Client: My target is an esterase/lipase/thioesterase family protein from Flavobacteriaceae, possibly a single domain of it.

Target sequence: MTITKHIILEEKHKKPIVTDVFYTNNNTPKPVIIFCHGYKGFKDWGAWDLMAEAFASAGYFFIKFNFSHNGGTVEQPIDFPDLEAFGNNNYTKELDDLEAVIDWIYKSSEFENNLDKTNINLIGHSEVVAL

Starting minibinder: GFFFKPLRRSEDDSEDDRIIALTTPNGTDAFIFRDQEDRSTIPALLIDEDEKVETYYFSSVKEAKKFVREYN

Structure prediction before any mutation:
């Protein structure tokens, strides 16, 4: 299983999107899962790495990321060191972040042989309001 | 809980989803992966968001769904 953590997506947004990918590196185009953490969450919380491993083992190219304004930073992607960003988050910013992840999938040369960009699926965790 | 939403898929896909998201009677989240090369080996995940993910294998989607619906 191939795991690449801490991929930095730097788009037109003010804050970067920190991203992990989990997949079997077998040069087979696989359906893509984009996982969105919930409110007051982050990509490295709880069982999310175990979930990513399970989906990758089931034949998926699994992507999980921190929303740009979830309160984490590149230097500390866990917890909420940037409370100003956390407080300025909104639904529009989260939709823009998701669009950036999707655009990144479409432009990827590194992973293009292991993902099927015509088969993209969203999983969201709705622990509290926001999704 | 989790929700699942296809963002892009082929127009010739079947009406059934490739991934089935359910919950057990006591609220445990589960996923069943129906689109496997070996259709006699269907994985089902049970997810405890705090601590663990358990994988069980079934001979059919029907058996996997039954297990999830009866899980305590």
């Amino acid at each position: 299983m191939t795991i690449t953590k801490h991929i930095i997506l730097e788009e037109k947004h003010k804050k970067p999107i920190v991203t992990d990918v989990f997949y079997t590196n077998n040069n087979t185009p696989k359906p893509v899962i984009i996982f969105c953490h919930g409110y007051k969450g982050f990509k490295d919380w709880g069982a999310w790495d175990l979930m990513a491993e399970a989906f990758a083992s089931a034949g998926y190219f699994f992507i999980k990321f921190n929303f740009s304004h979830n309160g984490g930073t590149v230097e500390q992607p866990i917890d909420f060191p940037d409370l100003e960003a956390f407080g300025n988050n909104n639904y529009t910013k989260e939709l823009d972040d998701l669009e950036a992840v999707i655009d990144w999938i479409y432009k990827s040369s590194e992973f293009e042989n292991n993902l099927d960009k015509t088969n993209i699926n969203l999983i969201g965790h709705s622990e509290v309001v926001a999704l | 809980g989790f929700f699942f939403k296809p963002l892009r898929r082929s127009e010739d896909d079947s009406e059934d989803d490739r991934i089935i998201a359910l919950t057990t009677p006591n609220g445990t989240d589960a996923f069943i992966f129906r689109d496997q090369e070996d259709r006699s080996t269907i994985p089902a995940l049970l997810i405890d968001e705090d601590e663990k993910v358990e994988t069980y294998y079934f001979s059919s989607v029907k058996e996997a769904k039954k297990f999830v619906r009866e899980y305590n």

How does the binder sit?

Consultant: Its first strand pairs with the target strand running from Ile120 to Gly124. Binder Phe31, Phe33, Leu45, Ile47 and Val53 cover the target helix bearing Met51 and Phe55, while binder Phe2 and Glu49 meet target Trp48 and His125. Every structure and binding effect here is computed, not measured.

Client: With that as the template, what does F4H do?

Consultant: Predicted binding is weaker. Binder Phe4 lies against target Asn121 and Ile123. Histidine keeps Ile123 and hydrogen-bonds to Asn121, but binder Phe2, Arg8 and Phe31 each lose a contact. The polar ring probably suits this partly greasy spot less well.

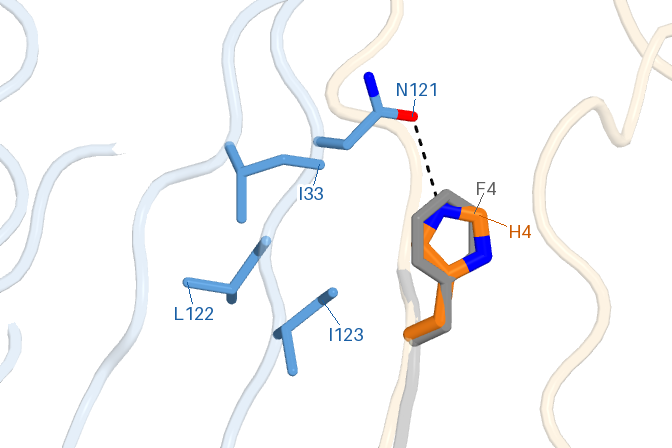
F4H beside target Asn121 and Ile123, with the old side chain gray, the new one orange and target residues blue. Only one of the repeated predictions is pictured each time, with dashes for its possible hydrogen bonds; the discussion ignores those that don't recur across predictions.

Client: What about F4P with D50E?

Consultant: Predicted binding is much weaker, and no reliable pose emerges. Proline removes the ring lying on target Asn121 and Ile123 and fits poorly in strands, making it the likelier cause. Still, the change at binder Asp50, which only grazes the target, cannot be excluded.

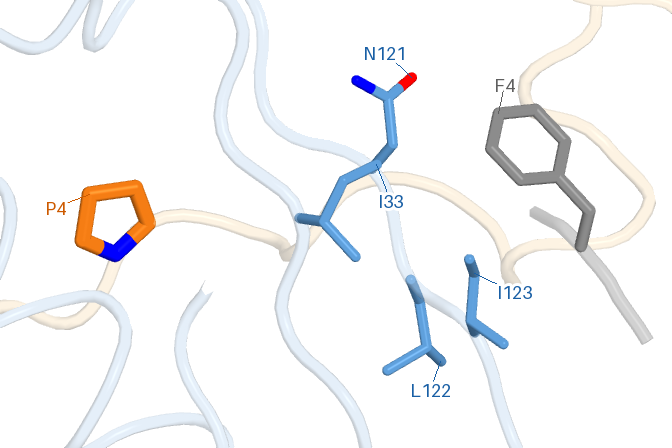
F4P laid onto the earlier design's pose, near target Asn121 and Ile123.

Client: And P6W?

Consultant: The design is predicted to bind more weakly. Binder Pro6 skims target Ile120 and Asn121. Tryptophan rests on Asn121, but binder Phe31 and Val53 lose target Met51, suggesting that the bulk shifts the fit.

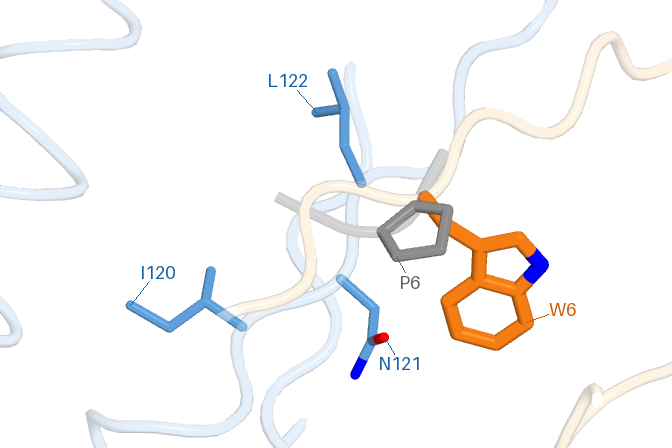
P6W near target Ile120 and Asn121.

Client: How does D50T fare?

Consultant: Predicted affinity is higher, so this becomes the template. Binder Asp50 only brushes the target loop from Trp45 to Ala47, whereas threonine settles against Trp45. An uncharged side chain with a methyl group plausibly makes a better neighbor for that ring.

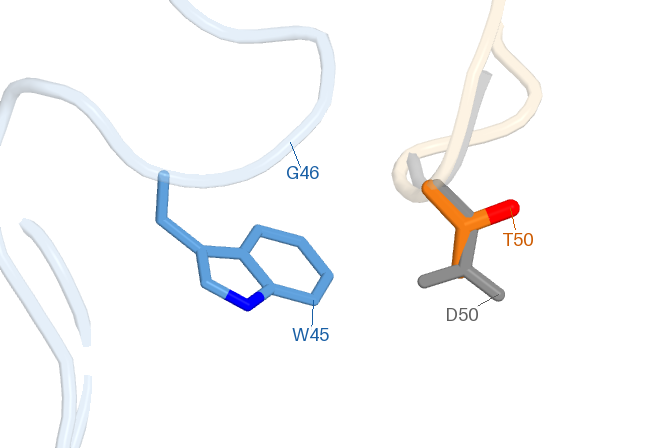
D50T beside target Trp45 and Gly46.

Client: What happens with L7F?

Consultant: It is predicted to be harmful. Binder Leu7 sits against target Ile120 and Leu122. Phenylalanine keeps the backbone hydrogen bond to Ile120 but trades Leu122 for Ile102, apparently a poor exchange in this template.

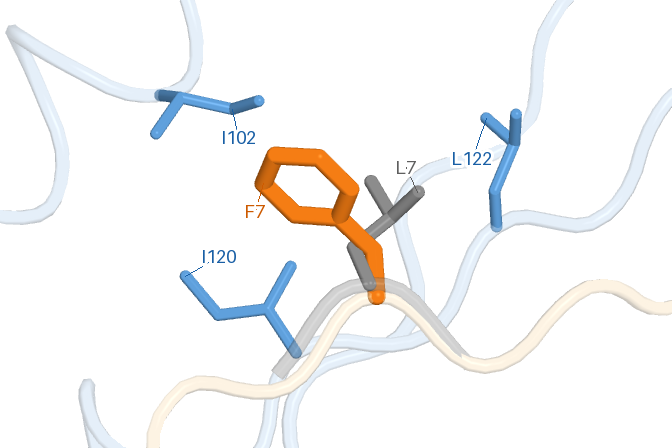
L7F among target Ile102, Ile120 and Leu122.

Client: And R8T together with A21T?

Consultant: Predicted binding is essentially unchanged, so the template stays. Binder Arg8 packs against and hydrogen-bonds to target Tyr106; threonine instead touches Thr118 and Ile120 and bonds to their backbone. Binder Arg18 gains a bond to target Asn119, while binder Arg9 and Ser10 lose backbone bonds to Thr118, so gains may offset losses. Binder position 21 makes no lasting contact either way.

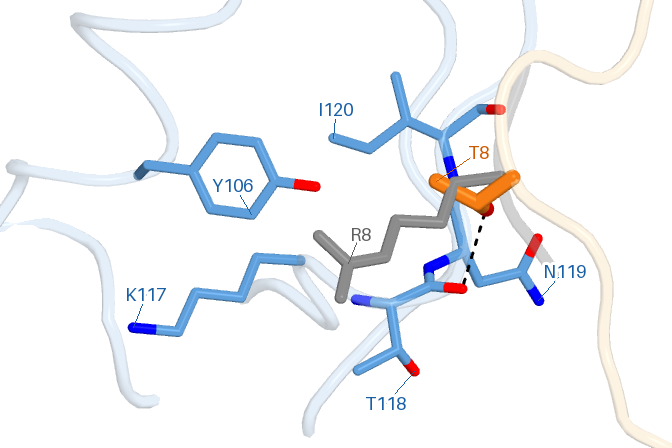
R8T with target Tyr106, Thr118 and Ile120.

Client: What about F2L with R8V?

Consultant: This design is predicted to bind more tightly and becomes the template. Binder Leu2 retains target Trp48 and His125, giving up phenylalanine's contacts with Phe35, Met51 and Ile123. Binder Val8 leaves target Tyr106 for Thr118 and Ile120, and binder Arg9 gains hydrogen bonds to target Asn119 and Asn121. Valine favors strands, which may help, but neither mutation can be credited alone.

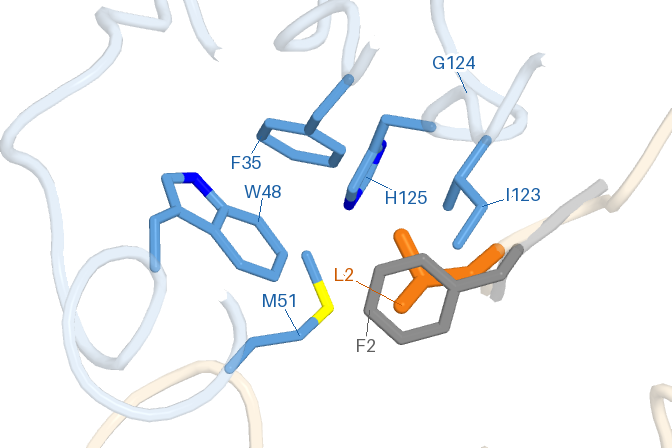
F2L near target Phe35, Trp48, Met51 and His125.

Client: What does L7F do on this template?

Consultant: Here it is predicted to be harmless, and it is not kept. The ring reaches target Ile102 and holds Leu122, leaving the Ile120 side chain, while binder Phe3 loses Leu122. Its effect seems to depend on the surrounding residues.

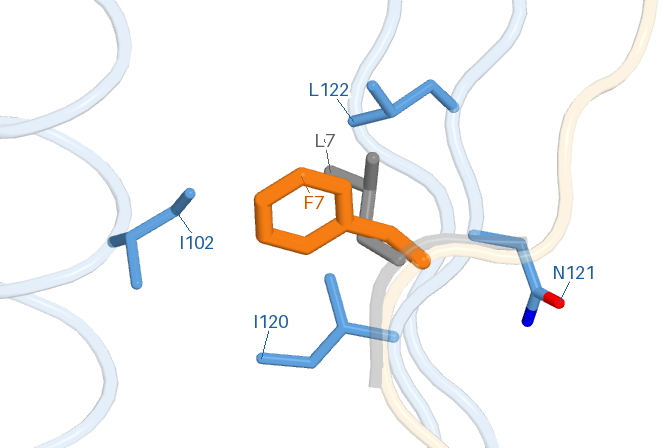
L7F with target Ile102, Ile120 and Leu122.

Client: And L7I?

Consultant: Predicted affinity is about the same, so leucine stays. Isoleucine swaps target Leu122 for Ile102, keeping both the packing and the backbone bond with Ile120. This hydrophobic patch appears to accept either shape.

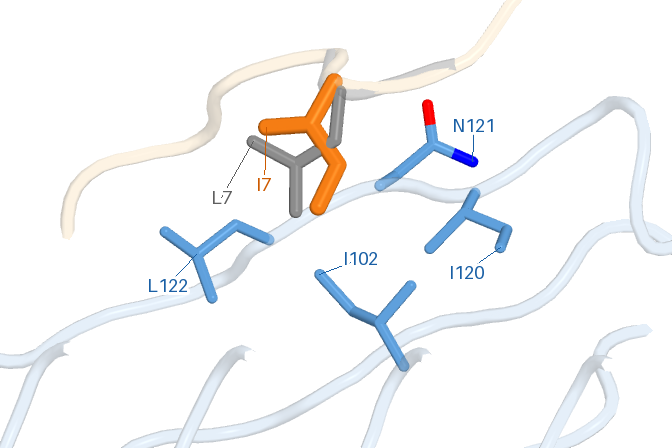
L7I with target Ile102, Ile120 and Leu122.

Client: How about L7A with V8M?

Consultant: Predicted affinity is lower. Binder Ala7 still touches target Ile120 and Leu122, and Met8 adds target Tyr106, but binder Phe3 loses Leu122 and Arg9 loses its bonds to target Asn119 and Asn121. Alanine may bury too little surface, or methionine may brace the strand less well than valine.

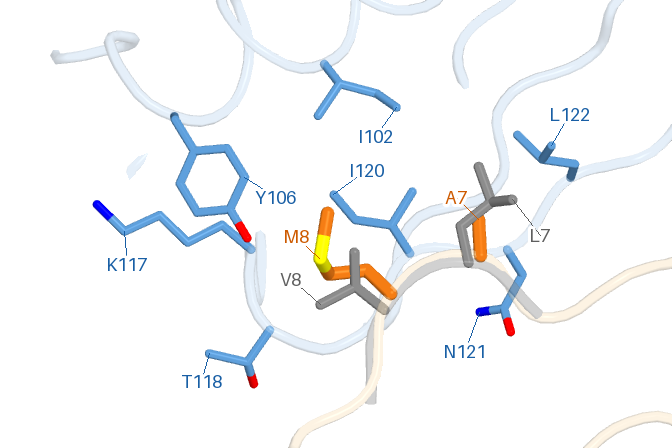
L7A and V8M near target Tyr106, Thr118, Ile120 and Leu122.

Client: What does D35N do?

Consultant: Predicted binding is much stronger, and this becomes the template. Binder Asp35 has no stable contact, whereas asparagine rests on target Ala58. Binder Arg34 gains a backbone hydrogen bond to target Tyr60, Gln36 reaches target Pro31, and Ile19 meets target Ile33. Removing the charge probably lets the loop settle against the end of the target helix. The gain comes despite binder Arg9 losing its asparagine bonds and Thr50 leaving target Trp45.

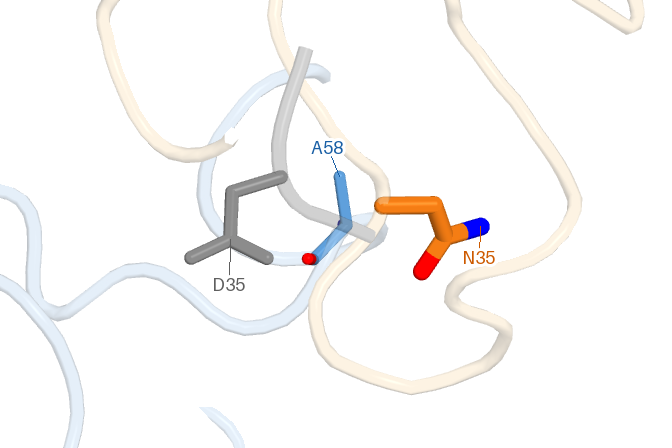
D35N beside target Ala58, with the old binder laid onto the new pose.

Client: And F33W?

Consultant: The design is predicted to bind far more weakly. Tryptophan touches the same target residues as binder Phe33: Phe55, Ala58 and Tyr60. However, binder Arg34 and Gln36 lose their hydrogen bonds to Tyr60, and Asn35 comes off Ala58. The larger ring seems to push the loop out of place.

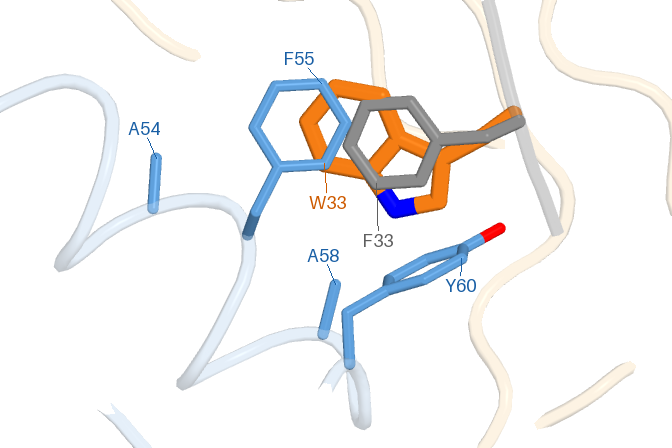
F33W against target Phe55, Ala58 and Tyr60.

Client: What about Q36H?

Consultant: It is predicted to be harmless, with no gain, so glutamine stays. Histidine preserves the packing against target Pro31, Gly59 and Tyr60 and the backbone bond to Ala58. The hydrogen bond to Tyr60 goes, while binder Glu37 picks up Ala58, so that bond looks dispensable.

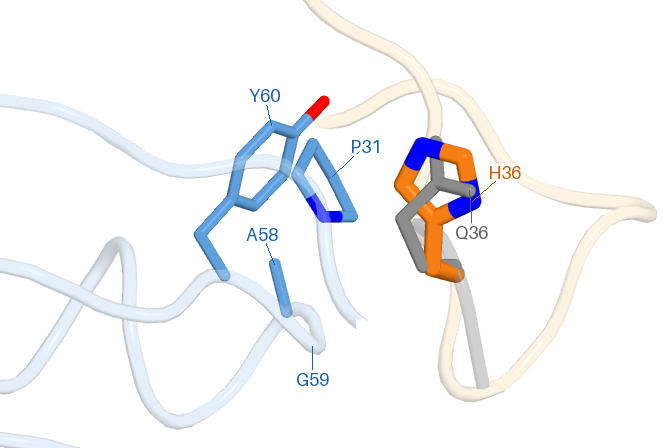
Q36H with target Pro31, Ala58, Gly59 and Tyr60.

Client: How does I19F fare?

Consultant: Predicted affinity is much lower. Binder Ile19 touches target Ile33, but phenylalanine moves onto Phe55 and Tyr60. Binder Phe33 and Arg34 then lose Tyr60, and Asn35 loses Ala58. The new ring likely competes for the loop's space, and contacts regained by binder Phe4 and Arg9 do not compensate.

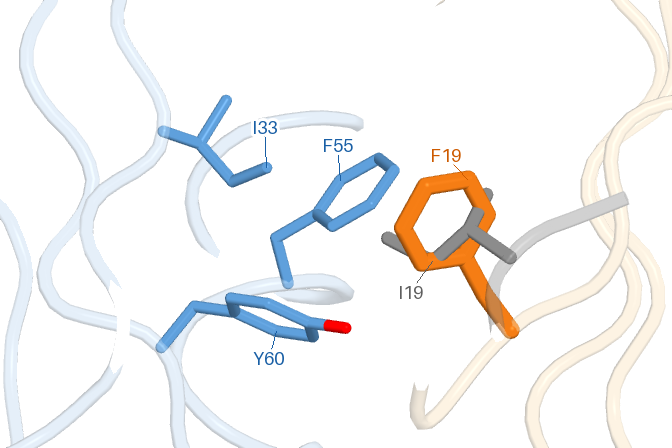
I19F near target Ile33, Phe55 and Tyr60, with the old binder laid onto the new pose.

Client: And F3L with R34M?

Consultant: The pair is predicted to be harmful. Binder Phe3 spans target Leu122, Gly124, His125 and Ser126; leucine keeps the backbone bond to Gly124 but packs only against Ser126 and Val129. Binder Gly1 and Glu49 also lose hydrogen bonds to target Ser126 and His125, respectively. Binder Met34 retains the backbone bond to target Tyr60, which points toward the lost ring as the cause without isolating it.

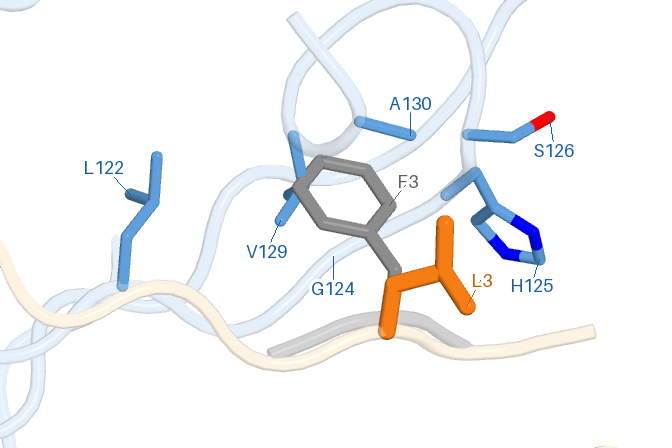
F3L near target Leu122, His125, Ser126 and Val129.

Client: What about R34A with E37Q?

Consultant: Predicted binding is far weaker. Binder position 34 loses its backbone bond to target Tyr60, and position 37 leaves target Gly59. Binder Asn35 and Gln36 also let go of target Ala58. The loop appears to lift away, though the contacts do not reveal which mutation is responsible.

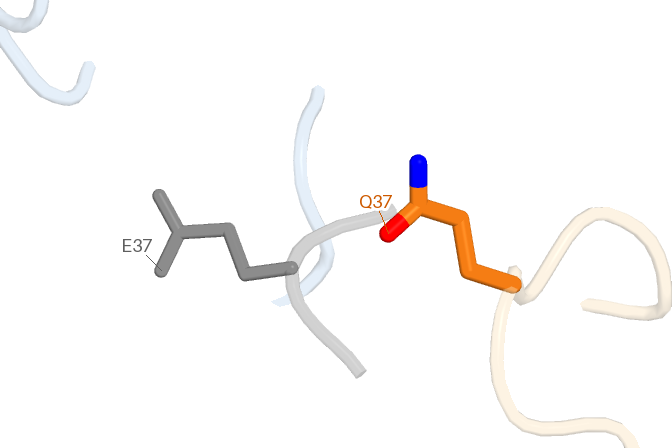
E37Q with the old binder laid onto the new pose, and no target residue close enough to draw.

Client: And K5E?

Consultant: Predicted binding is about level, so lysine stays. Glutamate keeps the backbone bond to target Leu122 and adds packing there, while binder Phe3 loses target His125 and Ser126. Tolerance of a charge reversal suggests that this position works mainly through its backbone.

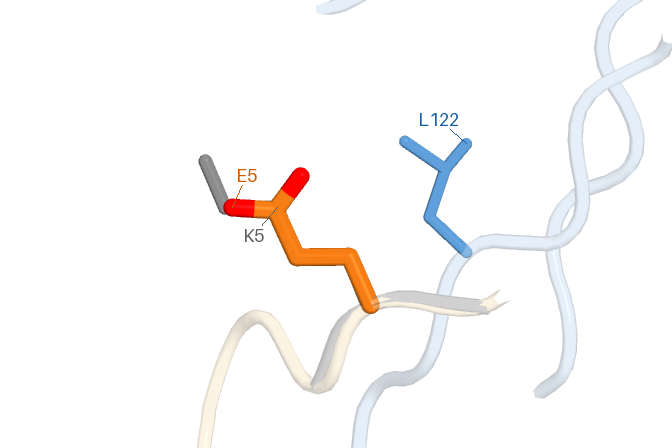
K5E beside target Leu122.

Client: Which design is best overall?

Consultant: The one carrying F2L, R8V, D35N and D50T. It is predicted to bind much more tightly than the start, with a confidently modelled interface.

Its sequence is: GLFFKPLVRSEDDSEDDRIIALTTPNGTDAFIFRNQEDRSTIPALLIDETEKVETYYFSSVKEAKKFVREYN

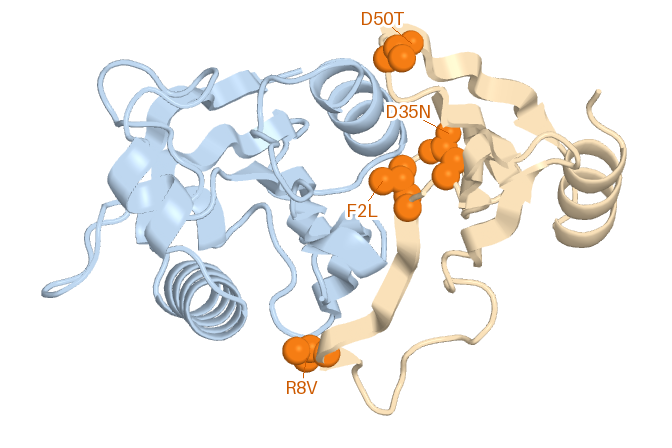
The whole final complex, with the target pale blue, the binder pale orange and side chains that differ from the start as orange spheres.

Client: So what does this target want from a binder?

Consultant: The predictions favor a strand paired along target Thr118 to Ser126, with phenylalanine at binder positions 3 and 4 and a medium-sized hydrophobic residue at 7. Leu2 and Val8 are favored as a pair, and position 5 accepts either charge. Binder Phe31, Leu45, Ile47 and Val53 supply hydrophobic cover for the target helix, and Glu49 meets target Trp48 and His125, although none of these is varied here.

They also favor a loop, binder residues 33 to 37, seated against target Ala58 to Tyr60, with phenylalanine at 33, neutral asparagine at 35, and glutamine or histidine at 36. Threonine is preferred to aspartate at binder position 50. They disfavor histidine or probably proline at 4, bulkier rings at 6, 19 and 33, and replacing Arg34 and Glu37 together with alanine and glutamine. Above all, they favor keeping that loop seated, even at the cost of contacts elsewhere.